Q: The target is a Sigma-70 family RNA polymerase sigma factor from Eubacteriales.

Target sequence: MQDERIVELYFKRDEAALTETKKKYENYLMKIAYNVLSDTEDSRESVNSTYFAAWNTIPPKRPSILSTYLGKITRRISIDIFRKKTSLKRSASEYSISLSELSECVQSYSDVPEDSYDEKVLADAISRFLRTLPKNARNAFIGRYYFMDSLNEVAKYCGMSESKAKSMLFRTRQKLKEFLTEEGFVI

Starting binder: MTKEEFNIELYKLLKEFMKFISKVREEVKDDFDGVNLQPAIEIILYYIRKYNSLLRKVERNER

A: All structures and binding effects here are computed predictions, not measurements.

Q: The first trial is Ile41Ser, in the binder's second helix, where isoleucine rests against target Ala123, Ile126 and Ser127. Is predicted binding better?

A: Far better, yes. Serine keeps the Ala123 contact and hydrogen-bonds to target Ser127 and Tyr146. A small polar group probably suits these hydroxyl-bearing neighbours. This becomes the best design so far.

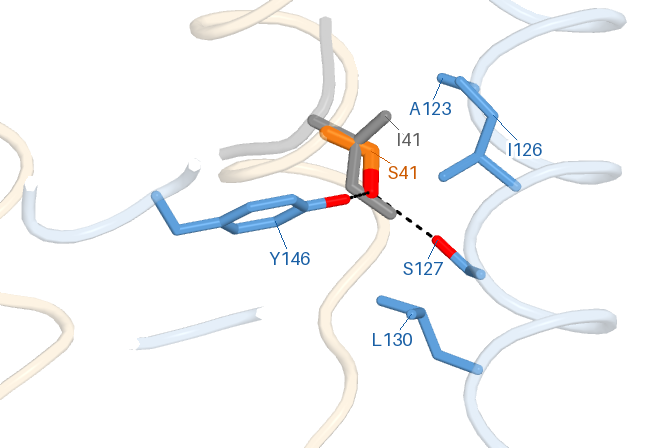
Ile41Ser near target Ala123, Ile126, Ser127 and Tyr146, with the old side chain gray, the new one orange and target residues blue. In every panel, a dashed line is a polar contact in that particular model; the discussion ignores those that don't recur across predictions.

Q: Binder Glu4 forms a salt bridge with target Arg75, and Ile44 touches target Tyr146. Does Glu4Gln/Ile44Gln gain or lose affinity against the best design so far?

A: It loses a great deal of predicted affinity and is dropped. No reliable binding arrangement emerges, so neither substitution can be singled out.

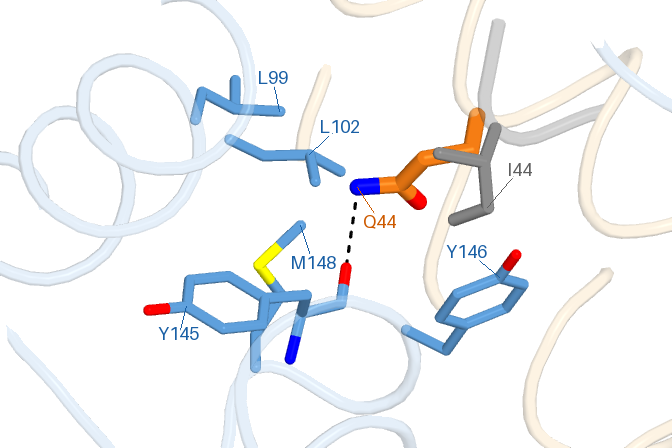
Ile44Gln near target Leu99, Leu102 and Tyr146.

Q: Binder Phe32, in the loop, lies against target Asn139, Ile142 and Phe147. Does Phe32Val damage binding?

A: It doesn't; predicted binding is stable. Valine only grazes target Lys135, so the ring seems dispensable, though a new contact between binder Arg49 and target Glu119 may compensate. Phe32 stays.

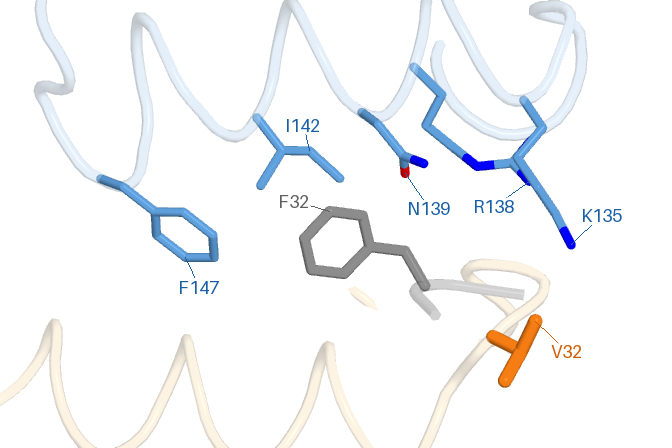
Phe32Val near target Lys135, Asn139, Ile142 and Phe147.

Q: In the second helix, binder Asn52 hydrogen-bonds to target Ser103. Any benefit from Asn52His?

A: None. It's a predicted liability, so Asn52 stays. Histidine keeps the hydrogen bond and also presses against Ser103, leaving the loss unexplained by the contacts.

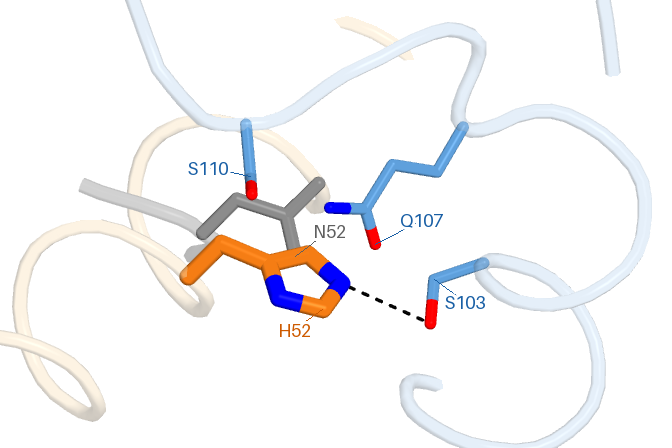
Asn52His near target Ser103 and Gln107.

Q: Binder Ile8, in the first helix, touches target Val36, Arg75 and Ile79. Is binding better after Ile8Asp?

A: No, it's predicted to be worse. Aspartate pairs with target Lys89, but the old contacts vanish, as does binder Glu4's salt bridge to Arg75. The new charge pair apparently cannot replace them, and Ile8 stays.

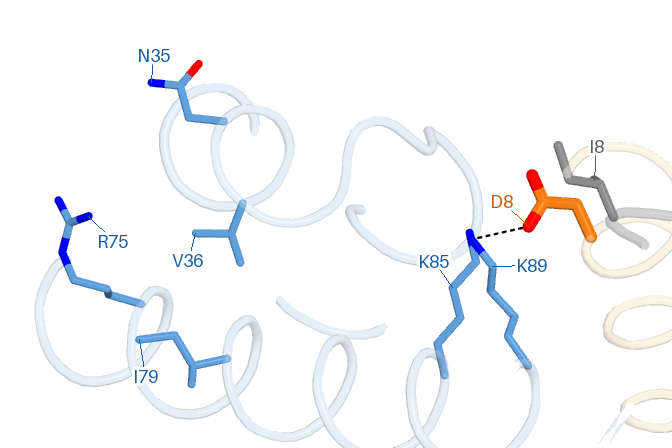
Ile8Asp near target Val36, Arg75, Ile79 and Lys89.

Q: Further along that helix, Leu14 sits against target Leu88 and Tyr95. Does Leu14Asp gain or lose affinity?

A: It loses heavily in the prediction and is discarded. Aspartate retains only Tyr95, and nearby binder residues change partners. A charge is probably costly on this hydrophobic patch.

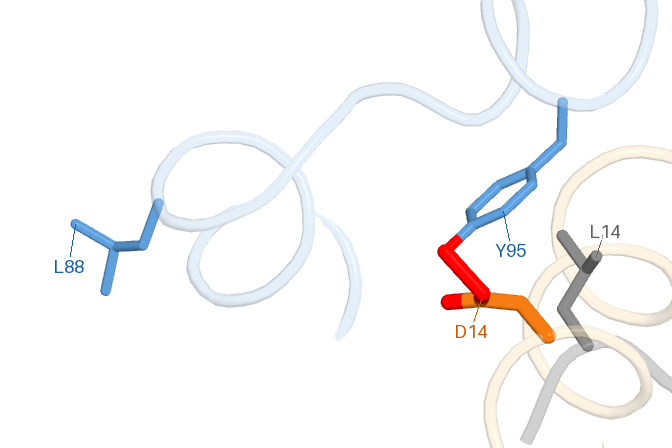
Leu14Asp near target Leu88 and Tyr95.

Q: Does Ile44Ala, shortening the binder side chain that touches target Tyr146, damage binding?

A: It doesn't; predicted binding improves. Alanine still touches Tyr146, while binder Leu14, Phe32 and Val35 gain contacts with target Ala92, Tyr157 and Phe147, respectively. Less bulk may let the binder settle more closely. Ala44 joins Ser41 in the best design so far.

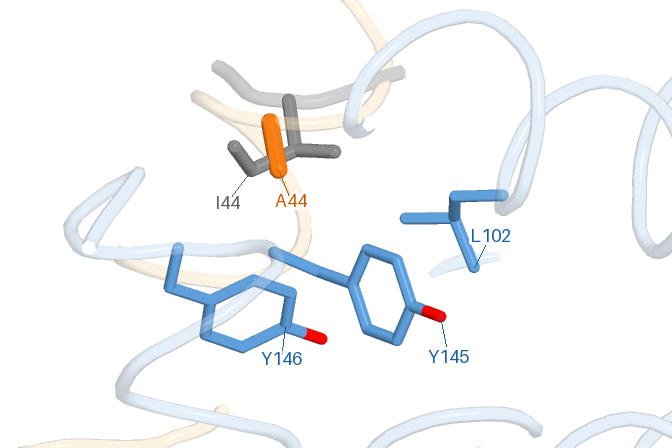
Ile44Ala near target Leu102, Tyr145 and Tyr146.

Q: Binder Phe17, in the first helix, contacts target Met148. Leu45, in the second, contacts target Val106, Leu122, Ala123 and Ile126. Any benefit from Phe17Trp/Leu45Met?

A: Yes, a predicted benefit, and both are carried forward. Each keeps its partners, with tryptophan also reaching target Leu99 and methionine target Leu102. Fuller hydrophobic coverage is a plausible reason, but this trial cannot divide the credit.

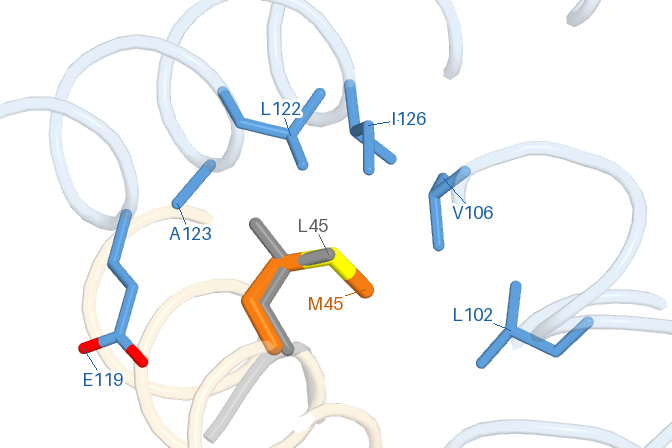
Leu45Met near target Leu102, Val106, Leu122, Ala123 and Ile126, with the old binder laid onto the new pose.

Q: Binder Tyr47, in the second helix, has no consistent target partner. Is binding better after Tyr47Gln?

A: No, it's predicted to be far worse, with no dependable pose. Interface contacts don't explain this, though the ring might support the binder's own fold. Tyr47 stays.

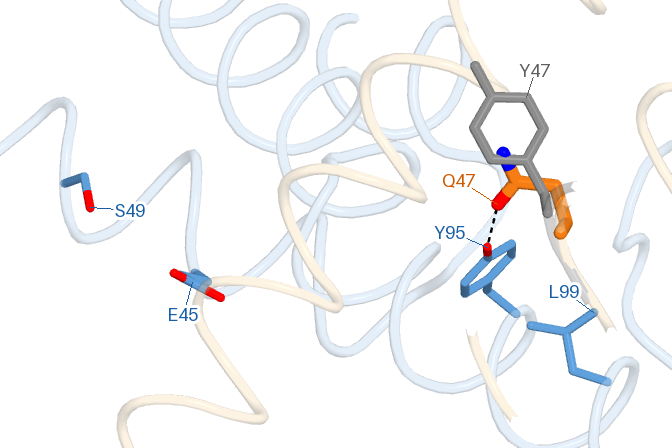
Tyr47Gln near target Tyr95 and Leu99.

Q: Binder Ser41 touches target Ala123 and hydrogen-bonds to Ser127 and Tyr146. Does Ser41Ala gain or lose affinity?

A: It loses predicted affinity, so serine is kept. Alanine touches Tyr146 but cannot make those hydrogen bonds, and binder Leu37 loses its backbone bond to Ser127. With serine favored over both isoleucine and alanine, the hydroxyl seems to matter beyond small size.

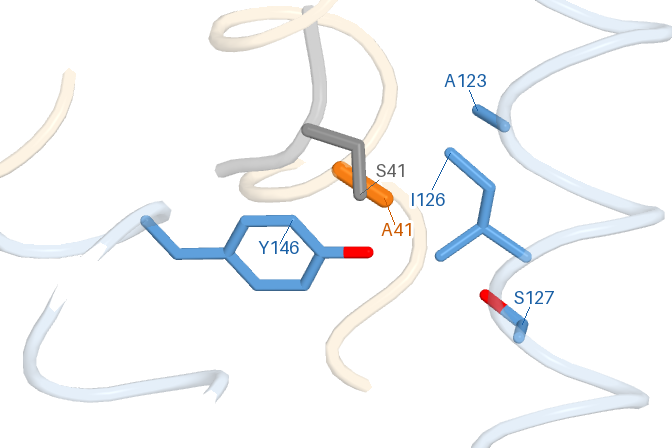
Ser41Ala near target Ala123, Ser127 and Tyr146.

Q: Binder Arg49, in the second helix, forms a salt bridge with target Glu119. Does Arg49Glu damage binding?

A: It does; predicted binding suffers badly. The bridge disappears and glutamate hardly meets Glu119, presumably because attraction has become repulsion. Arg49 stays.

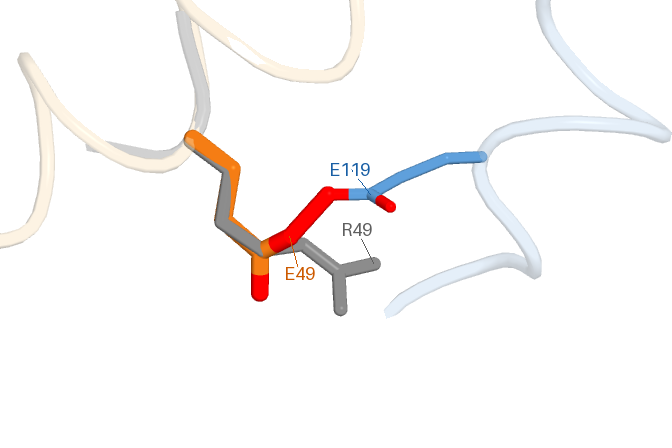
Arg49Glu near target Glu119, with the old binder laid onto the new pose.

Q: Binder Leu14 now touches target Leu88, Tyr95 and Met148. Any benefit from Leu14Lys?

A: None. It's a large predicted liability and is set aside. Lysine keeps only Tyr95, and binder Asn7, Leu10 and Tyr11 lose their hold on target Ala92. This patch seems to disfavor either charge.

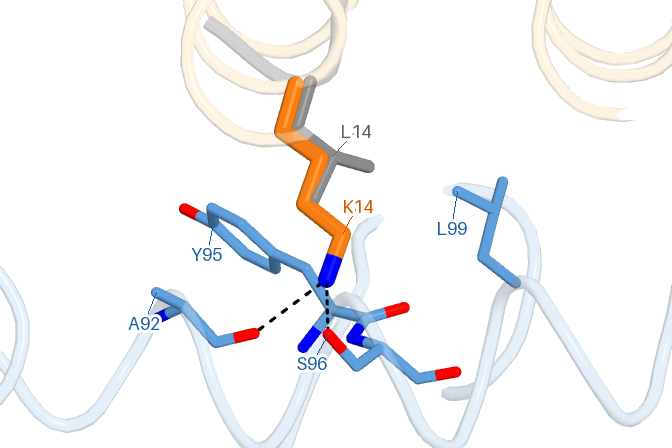
Leu14Lys near target Ala92 and Tyr95, with the old binder laid onto the new pose.

Q: Binder Met45 contacts target Leu102, Val106, Leu122, Ala123 and Ile126. Is binding better after the reversion Met45Leu?

A: Not better; the prediction is about unchanged. Leucine keeps all those partners except Leu102. Either hydrophobic residue appears adequate, which points to Trp17 as the main source of the earlier joint gain. Met45 stays.

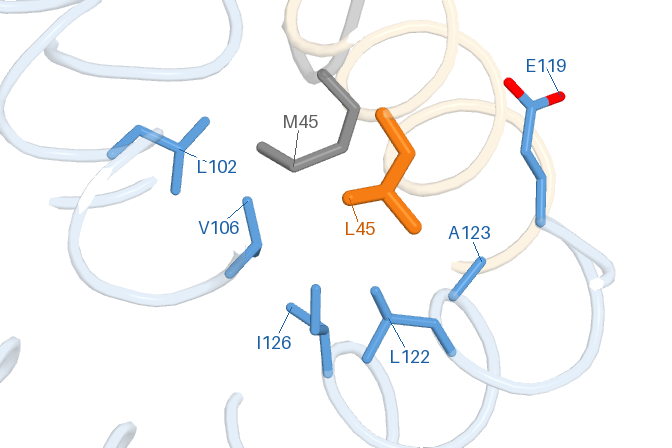
Met45Leu near target Leu102, Val106, Leu122, Ala123 and Ile126.

Q: Leu14Lys/Gly34Gln replaces the binder leucine on target Leu88, Tyr95 and Met148, along with a loop glycine that has no lasting target contact. Does it gain or lose affinity?

A: It loses predicted affinity and is not kept. The binder shifts, and Lys14 hydrogen-bonds to target Ser91 and, through its backbone, to Tyr95. These bonds may explain the milder loss than with Leu14Lys alone, but the hydrophobic contacts with Leu88 and Met148 are still missing. Gln34 finds no steady partner.

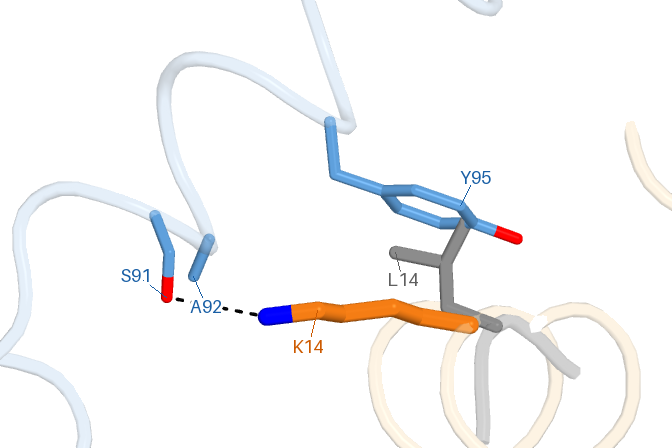
Leu14Lys near target Ser91, Ala92 and Tyr95, with the old binder laid onto the new pose.

Q: Binder Tyr51, in the second helix, touches target Leu99 and hydrogen-bonds to Ser100, while Gly34 stays clear of the target. Does Gly34Gln/Tyr51Phe damage binding?

A: It doesn't; predicted binding holds about steady. Phenylalanine lies against target Leu99 and Ser103, and Gln34 again makes no lasting contact. The tyrosine hydroxyl looks optional, although the substitutions could offset each other. Neither is carried forward.

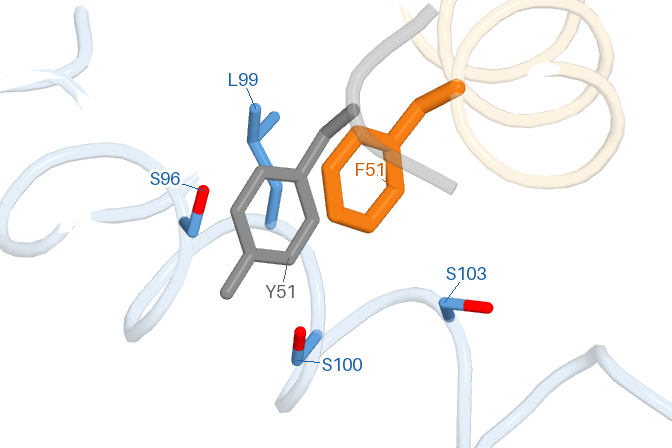
Tyr51Phe near target Leu99, Ser100 and Ser103.

Q: Which design is best overall?

A: The one carrying Phe17Trp/Ile41Ser/Ile44Ala/Leu45Met, which is predicted to bind far better than the starting binder.

Final sequence: MTKEEFNIELYKLLKEWMKFISKVREEVKDDFDGVNLQPASEIAMYYIRKYNSLLRKVERNER

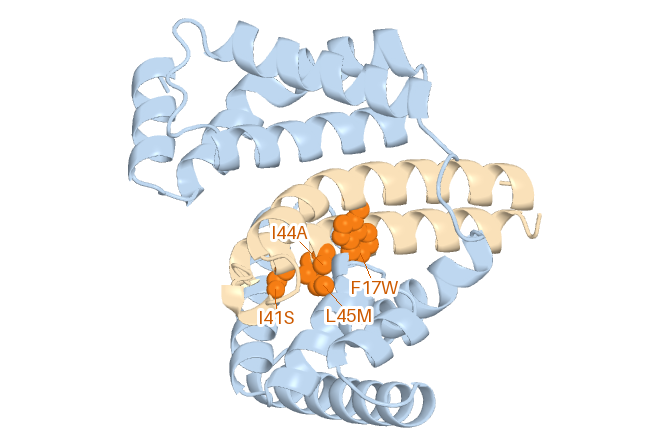
The final complex, with the target pale blue, the binder pale orange and side chains that differ from the start as orange spheres.

Q: What does this target want from a binder?

A: The predictions favor hydrophobic side chains along the binder's first helix: Ile8, Leu14 against target Leu88, Tyr95 and Met148, and probably tryptophan at 17, reaching Leu99. On the second helix they favor small residues beside target Tyr146, with serine at 41 for hydrogen bonding and alanine at 44. Methionine or leucine serves at 45, against target Leu122 and Ile126, and Arg49 supplies a positive charge opposite target Glu119.

Binder positions 32, 34 and 51 appear more tolerant. The predictions argue against aspartate at 8, either charge at 14, glutamate at 49 and histidine at 52. They also favor keeping Tyr47, even though it makes no steady contact with the target.